# Editing a nanobody against a HepT-like protein from Microcystis

The surface this nanobody covered was mostly helical: a patch of aliphatic and aromatic side chains, with a few polar amides alongside. It belongs to a HepT-like domain-containing protein from Microcystis, and the sequence used may be just one domain of it.

Target sequence: MTNLSIQDRINQELNKIFQALQQLEIFLRELSHQSNVMYQNALINSIALNLHGVYTGIERIFEAIAKKIDQRFPTGDKWHRDLLEQMSVDIPRVRKAVITEETRLILDELRRFRQIED

Starting nanobody, 126 residues: EVQLQASGGGLVQAGGSLRLSCAASGRTVSTLNMAWFRQAPGKEREFVTAITWFFGVTSYTDSVKGRFTISRDNAKNTVYLEMNSLKPEDTAVYYCATYKDRSLNFQLNAGDYDYWGQGTQVTVSS

The predicted pose of the binder on its target:
């Protein structure tokens, strides 16, 4: 018996994302009060690491949706960007858009920050 | 490439204020780590302050904390240095600088900077 439902997979990734967001809030608050450059650099690096983790978690959720629900996964060099576009559109008789266009644009900026892909 | 133009220096009485400007061209300041350095007669260039492209984080050398403020205006593609409560010890030629790499972190050594503006003289009389 397997219990790796798409719902279980999504919930696991959401928990990881939530933990990374909590860390981001802590580090951003600490950064706003810190004046020592060595600690500032350490906090900046920790923030960047957690932002990459948030984006990675979101992308894994979108991969699960694309594979298990849409049964279509983008291929080619720009698949990361294409996956975001796929999540932003309705698929008739399958599902409504997962994210708004506004959210897609924000995630595209985070994707570009994490990697240099165009 | 990046070109930098520093301006706004002058003569001011101790306790006074000045605002320096560093206009950038070639790249937008929102993508640059920008710093101010200063050089007093007979001394090496020393780090004063910087602002990172990542989140606009600022850092200051101890001797200017609370008196100097670095900021950036993306619309004018310019970085500013507001200098308040000026002291004779602040007398120096001030330079703005940046580097090509998109490092997330502050760089404190002048040798890490690739592009420099011309200096602008700040003189604080006692």
């Amino acid at each position: 018996m397997t219990n790796l439902s798409i719902q279980d997979r999504i919930n696991q990734e959401l928990n990881k994302i939530f933990q990374a967001l909590q860390q981001l809030e802590i580090f951003l608050r600490e950064l706003s009060h810190q004046s020592n450059v060595m600690y500032q650099n350490a906090l900046i690096n920790s923030i960047a690491l957690n932002l990459h983790g948030v984006y990675t978690g979101i992308e894994r959720i979108f991969e699960a949706i694309a594979k298990k629900i849409d049964q279509r996964f983008p291929t080619g060099d720009k698949w990361h960007r294409d996956l975001l576009e796929q999540m932003s559109v309705d698929i008739p008789r399958v599902r409504k858009a997962v994210i708004t266009e506004e959210t897609r644009l924000i995630l595209d900026e985070l994707r570009r920050f994490r990697q240099i892909e165009d | 490439e990046v070109q930098l133009q520093a301006s706004g220096g002058g003569l001011v009485q101790a306790g006074g204020s000045l605002r320096l400007s560093c206009a950038a061209s070639g790249r937008t300041v929102s993508t640059l780590n920008m710093a101010w350095f200063r050089q007093a007669p007979g001394k090496e260039r020393e780090f004063v302050t910087a602002i990172t492209w990542f989140f606009g984080v600022t850092s200051y050398t101890d001797s200017v904390k609370g008196r100097f403020t670095i900021s950036r205006d993306n619309a004018k593609n310019t970085v500013y240095l507001e200098m308040n409560s000026l002291k004779p010890e602040d007398t120096a030629v001030y330079y703005c600088a940046t580097y090509k790499d998109r490092s997330l972190n502050f760089q404190l050594n002048a040798g890490d900077y690739d592009y420099w503006g011309q200096g602008t003289q700040v003189t604080v009389s006692s």

Numbering runs sequentially along each chain, without an antibody scheme. All structures and binding outcomes here came from a computational model, and none was measured.

At the start, the binder's CDR2 loop set Trp53, Phe54, Phe55 and Val57 against the target's Leu31, Ile44, Ile47, Ala48, Leu51 and Phe113, while its Thr58 and Ser59 hydrogen-bonded to the target's Gln40. From CDR3, Asn105, Phe106 and Leu108 met the target's helix between Val37 and Asn45. Each variant was made from, and compared with, the best design so far, called the incumbent.

## 1. F55L and V57P

This pair of CDR2 edits was predicted to boost binding. Phe55 had packed against the target's Ile47 and Leu51, and Leu55 kept only Ile47. Val57 had touched the target's Leu31 and Ile44, and Pro57 kept only Ile44.

Shedding contacts does not explain a gain. Proline restricts the backbone and may have steadied the loop, but neither edit could be credited alone. Both were carried forward.

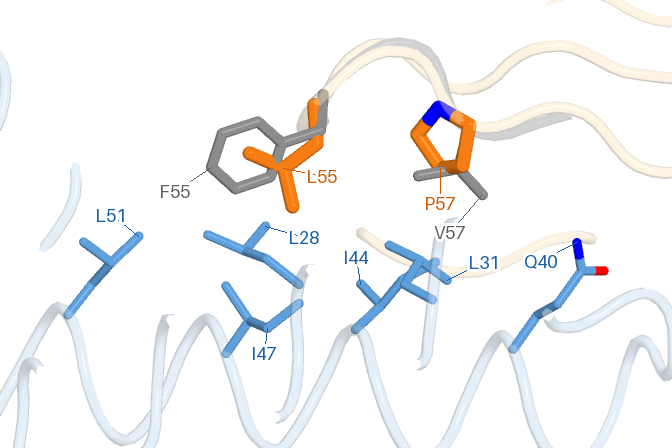
V57P and F55L near the target's Leu31, Ile44, Ile47 and Leu51, with old side chains gray, new ones orange and target residues blue. Dashes in these pictures mark polar contacts in a single prediction; the text follows the consensus of the predictions, so the two can differ.

## 2. P57Y

With tyrosine at CDR2 position 57, predicted binding was sharply reduced. Pro57 had rested on the target's Ile44, whereas the variant could not be placed reliably on the target. Tyrosine is far bulkier and lacks proline's backbone constraint, and either difference may have mattered.

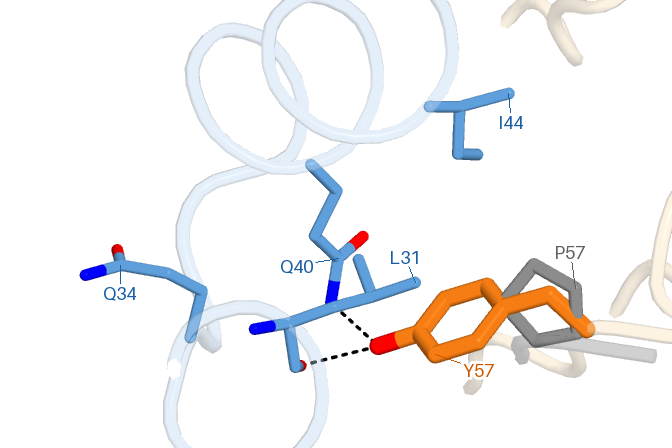
P57Y beside the target's Leu31, Gln40 and Ile44.

## 3. L55K and L104F

Combining L55K in CDR2 with L104F in CDR3 was computed to be highly unfavorable. In the incumbent, Leu55 lay against the target's Ile47 and Leu104 against its Phe113. The variant gave no dependable binding arrangement. Lysine may have brought charge to a greasy spot, or phenylalanine may have crowded its neighbors; the pairing left this open.

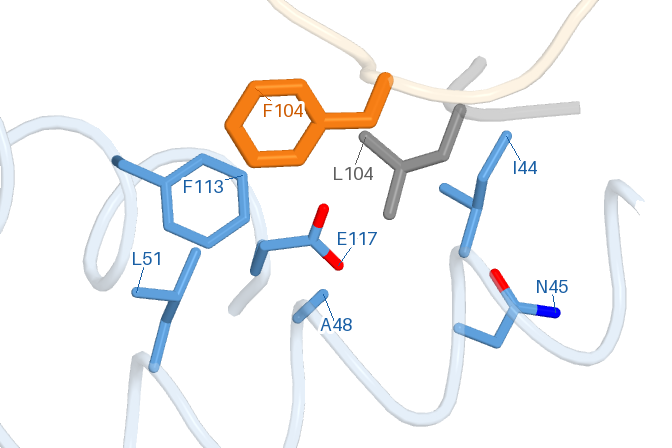
L104F with the target's Ile44, Ala48 and Phe113.

## 4. L55Y and F106V

The modelled interface deteriorated badly with L55Y in CDR2 and F106V in CDR3, and no convincing complex emerged. Leu55 had touched the target's Ile47. Phe106 had spread across its Val37, Gln40, Asn41 and Ile44, with a backbone hydrogen bond to Asn41. Valine could hardly cover that area, though tyrosine's size and hydroxyl may also have contributed.

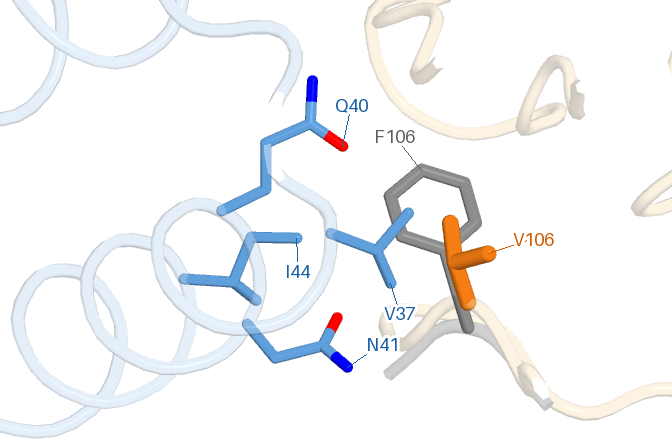
F106V next to the target's Val37, Gln40, Asn41 and Ile44.

## 5. L104V

Shortening CDR3's Leu104 to valine left predicted binding essentially unchanged. The side chain gave up the target's Phe113 and settled against Ile44. One hydrophobic contact apparently compensated for the other, and the incumbent stayed.

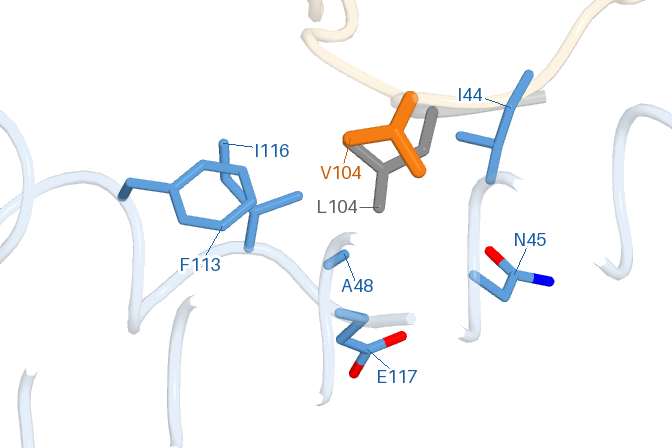
L104V among the target's Ile44, Ala48 and Phe113.

## 6. R102L

R102L, in CDR3, was predicted to be severely damaging. Arg102 had only grazed the target's Ile116, yet with leucine there the model found no trustworthy placement for the nanobody. So faint a contact does not account for the result. Arginine may have supported the loop's shape or the charge balance.

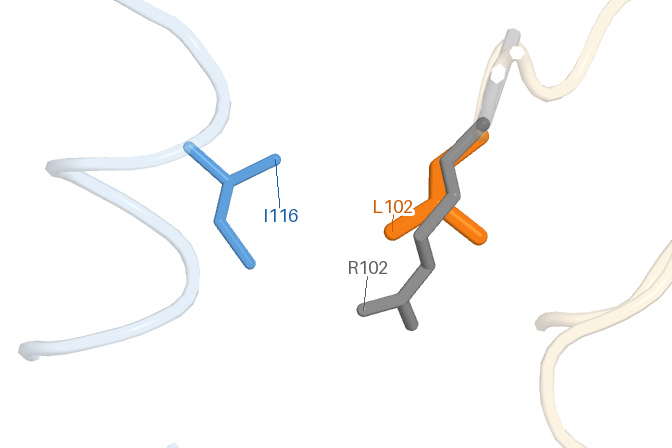
R102L near the target's Ile116, with the variant laid onto the earlier design's pose.

## 7. L104V and N105S

These neighboring CDR3 edits were predicted to be tolerated, with no clear gain. Val104 exchanged the target's Phe113 for Ile44, Asn45 and Ala48, and the binder's Arg102 packed against Ile116. Ser105 still touched the target's Asn41 and hydrogen-bonded to Asn45, but lacked the bonds Asn105 had made to Asn41. Added packing may have offset the lost polar contacts. Neither edit was kept.

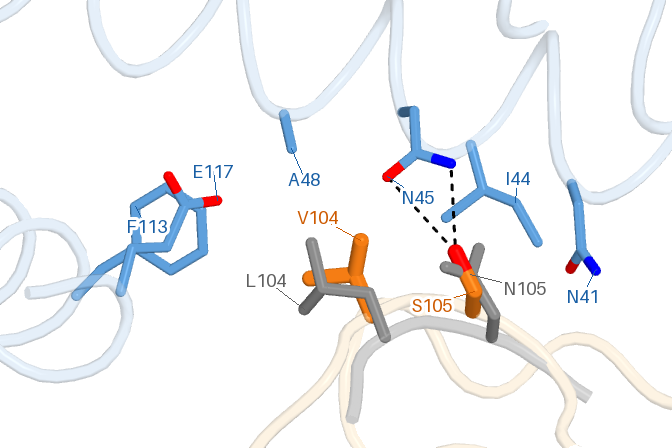
L104V and N105S with the target's Asn41, Ile44, Asn45, Ala48 and Phe113.

## 8. L55E

Glutamate at CDR2 position 55 was predicted to diminish binding greatly. Leu55 had packed on the target's Ile47, and the variant had no reliable docked position. A carboxylate is costly to pull out of water against a hydrocarbon side chain. This single edit therefore suggested a need for nonpolar character here, consistent with variants 3 and 4.

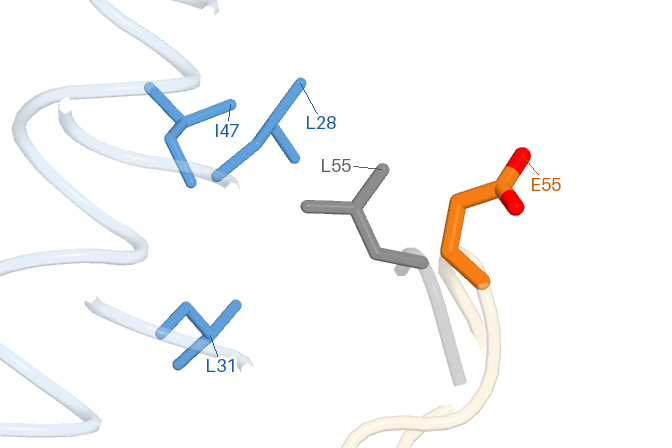
L55E near the target's Leu28, Leu31 and Ile47, with the variant laid onto the earlier design's pose.

## 9. L108V

Predicted binding held about level when CDR3's Leu108 became valine. Both side chains reached the target's Val37, so the extra length seemed dispensable. Elsewhere, the binder's framework Lys65 gained a hydrogen bond to the target's Ser35, while Leu55 lost touch with Ile47. The incumbent remained.

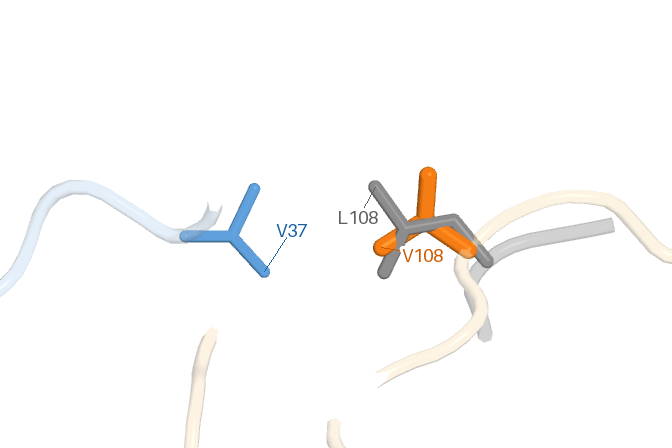
L108V beside the target's Val37.

## 10. L104I

Swapping CDR3's Leu104 for isoleucine was computed to be favorable. The contact moved from the target's Phe113 to Ile44. Valine had made the same move without benefit, so the change of partner was not the whole explanation. Isoleucine shares valine's branching near the backbone but has an extra carbon, which may have filled the space better. L104I joined the incumbent.

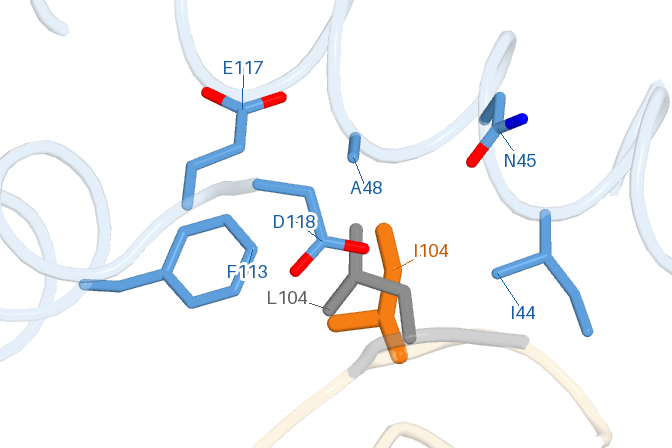
L104I among the target's Ile44, Asn45, Ala48 and Phe113.

## 11. T52L

The modelled interface improved with T52L in CDR2. Thr52 had made no consistent contact with the target, and Leu52 only brushed its Ile44. Meanwhile the binder's Asn105 lost its hydrogen bond to the side chain of the target's Asn41.

These contacts offered little explanation. Leucine may have extended the hydrophobic surface around Ile44 or braced the binder's own loops. The edit was carried forward.

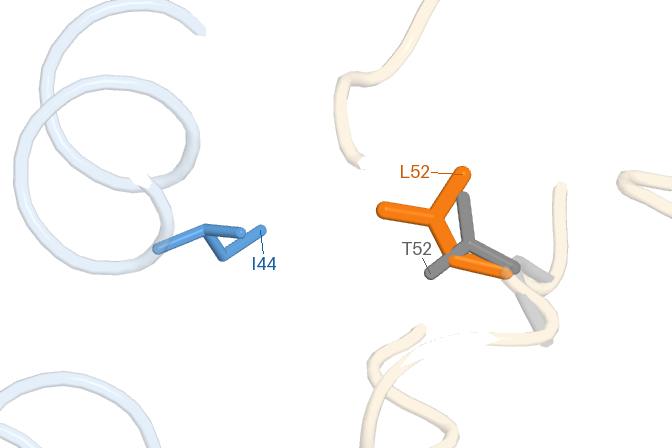
T52L next to the target's Ile44.

## 12. L52I and F106Q

Together, L52I in CDR2 and F106Q in CDR3 were predicted to diminish binding substantially. Ile52 skimmed the target's Ile44 just as leucine had. Gln106 kept the backbone bond to Asn41, touched Ile44 and hydrogen-bonded to Gln40, but lost the ring's packing against Val37, Gln40 and Asn41.

The binder's Pro57 also left Ile44, and its Lys65 and Asn105 lost bonds to the target backbone at Ser35 and Asn41, respectively. Removing the ring seemed the likelier cause, although it was not isolated.

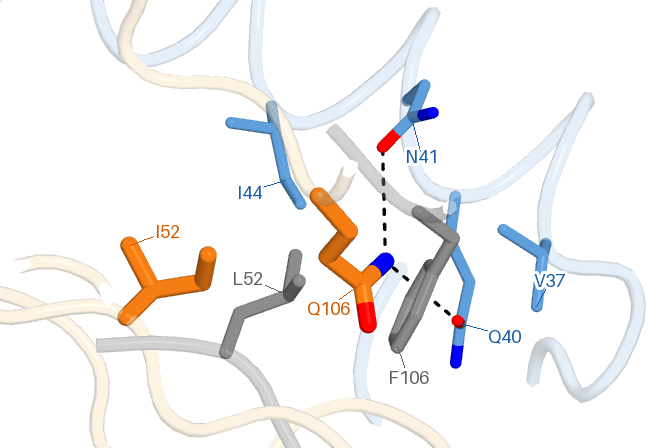
F106Q and L52I with the target's Val37, Gln40, Asn41 and Ile44.

## 13. N105T and L108T

Placing threonine at CDR3 positions 105 and 108 made little difference to predicted binding. Asn105 had packed on the target's Asn41 and hydrogen-bonded to its backbone and to Asn45. Thr105 dropped those bonds and packed on Asn41 and Ile44. Thr108 preserved leucine's contact with Val37, while the binder's Pro57 slipped off Ile44. Neither edit was adopted.

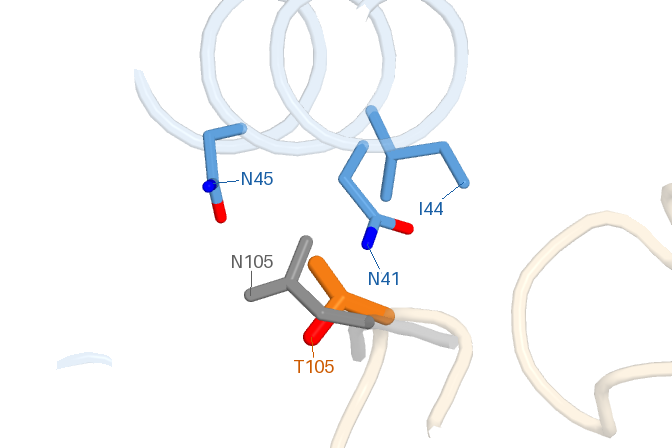
N105T beside the target's Asn41, Ile44 and Asn45.

## 14. N105T

On its own, N105T was computed to be roughly neutral. Threonine again traded asparagine's hydrogen bonds for packing against the target's Ile44, and stayed in touch with Asn41. Those bonds thus appeared replaceable, perhaps because threonine's methyl group offered a nonpolar contact in return. The incumbent kept Asn105.

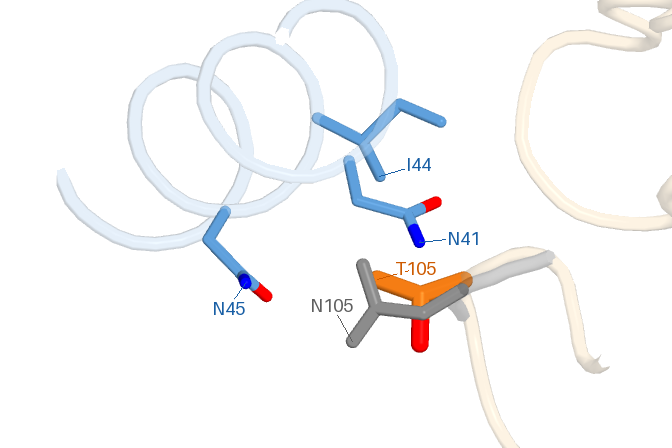
N105T as a single edit, with the target's Asn41, Ile44 and Asn45.

## 15. P57Y and N105A

Predicted binding was greatly reduced by P57Y in CDR2 with N105A in CDR3. Tyr57 lay against the target's Leu28 and Leu31 instead of Ile44. Ala105 hardly reached Asn41 and made none of asparagine's hydrogen bonds. The binder's Leu55 lost Ile47, while its Lys65 picked up packing against Ser35.

P57Y alone had been strongly unfavorable in an earlier incumbent, so tyrosine may have been enough to explain this result. Alanine's share remained unknown.

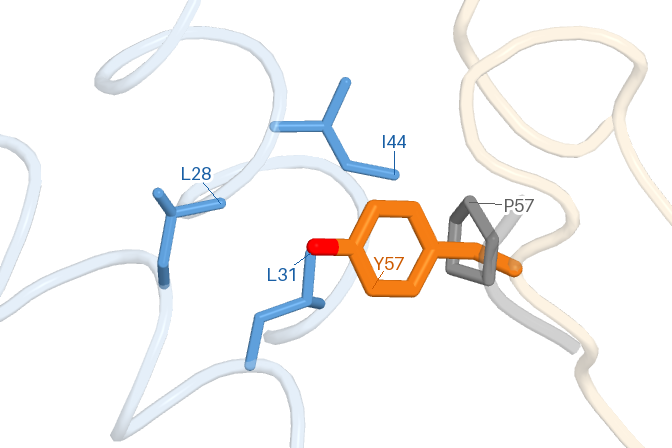
P57Y with the target's Leu28, Leu31 and Ile44.

## 16. T58K and F106T

The combination of T58K in CDR2 and F106T in CDR3 was computed to be unfavorable. Lys58 retained the bond to the target's Gln40, which runs through the binder's backbone. Thr106 kept Val37 and its own backbone bond to Asn41, but no longer packed on Gln40, Asn41 or Ile44.

Elsewhere in the binder, Ser59 lost its bond to Gln40, Pro57 gained Leu31, and Lys65 switched from the backbone of Ser35 to its side chain. Reduced coverage at 106 was a plausible cause, though lysine could not be ruled out.

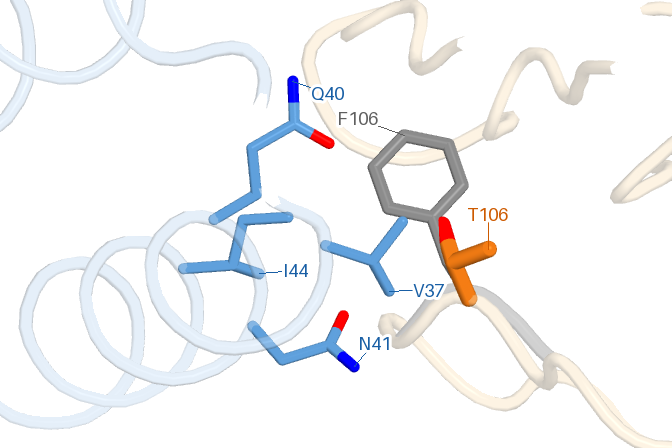
F106T next to the target's Val37, Gln40, Asn41 and Ile44.

## 17. P57L

With leucine replacing CDR2's Pro57, the modelled interface deteriorated. Leu57 kept the target's Ile44 and added Leu31, but other binder residues gave ground: Leu55 lost Ile47, Thr58 lost its backbone bond to Gln40, and Phe106 lost Val37. As with tyrosine, a larger residue without proline's constraint may have shifted the loop, costing more than it gained locally.

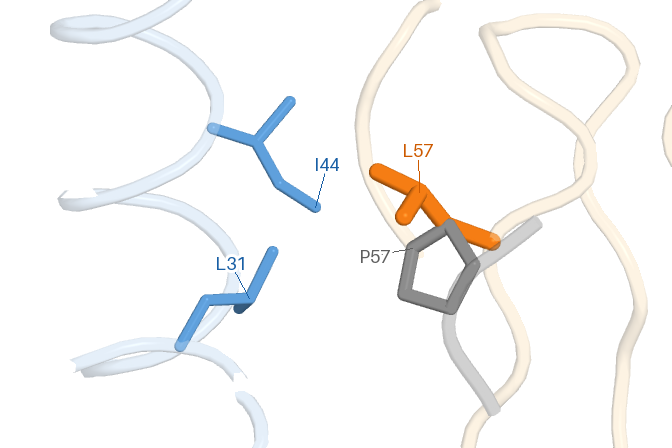
P57L beside the target's Leu31 and Ile44.

## 18. L108T

L108T, in CDR3, was predicted to be tolerated but no better than the incumbent. Threonine still packed on the target's Val37, presumably through its methyl group. The binder's Pro57 lost Ile44, as in variant 13, at no evident cost. Leu108 was retained.

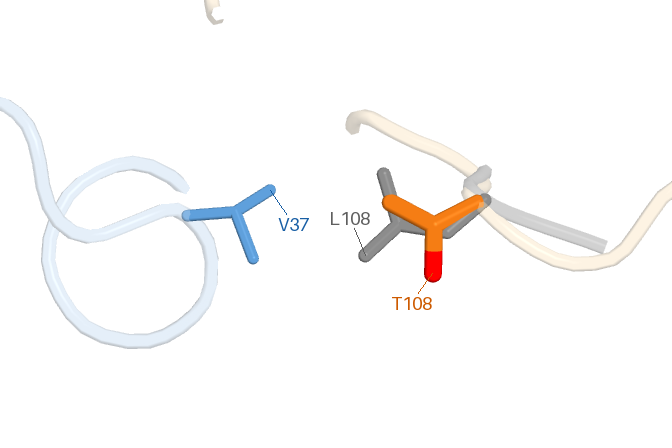
L108T next to the target's Val37.

## The final design

The best design overall was variant 11, carrying T52L, F55L, V57P and L104I. Its predicted binding was much improved over the start, although confidence in the modelled interface was only moderate.

Final sequence: EVQLQASGGGLVQAGGSLRLSCAASGRTVSTLNMAWFRQAPGKEREFVTAILWFLGPTSYTDSVKGRFTISRDNAKNTVYLEMNSLKPEDTAVYYCATYKDRSINFQLNAGDYDYWGQGTQVTVSS

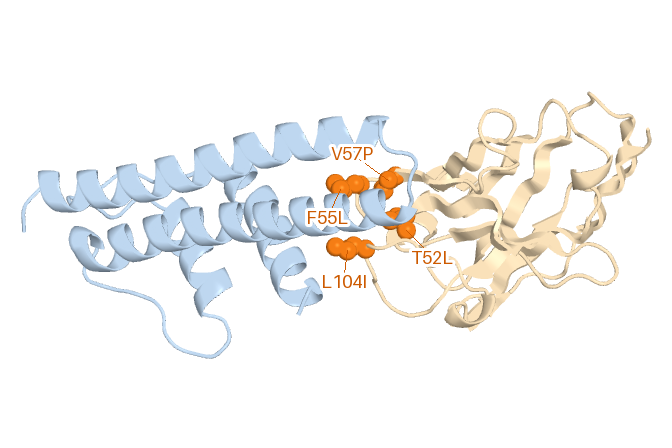
The whole final complex, with the target pale blue, the binder pale orange and side chains that differ from the start as orange spheres.

## What this target wants from a binder

The predictions favored hydrophobic coverage centered on the target's Ile44, which the binder's Phe54, Pro57, Ile104 and Phe106 all touched. Trp53 and Phe54 covered the target's Phe113, with Phe54 also reaching Ala48 and Leu51, though neither was ever edited. Along the polar edge, the binder's Thr58 and Ser59 bonded to Gln40, Asn105 to Asn41 and Asn45, and Lys65 to Ser35.

On the binder, the preferred side chains were leucine at 52 and 55, compact proline at 57 and isoleucine at 104. Phenylalanine looked worth keeping at 106, since every variant replacing it fared worse, albeit always alongside another edit. There was more freedom at 105, which accepted serine or threonine, and at 108, which accepted valine or threonine.

The predictions argued against charge at 55, large side chains at 57, and replacing Arg102 with leucine, however peripheral that arginine looked. They favored compact nonpolar residues that fit around Ile44 while leaving the neighboring loop contacts in place.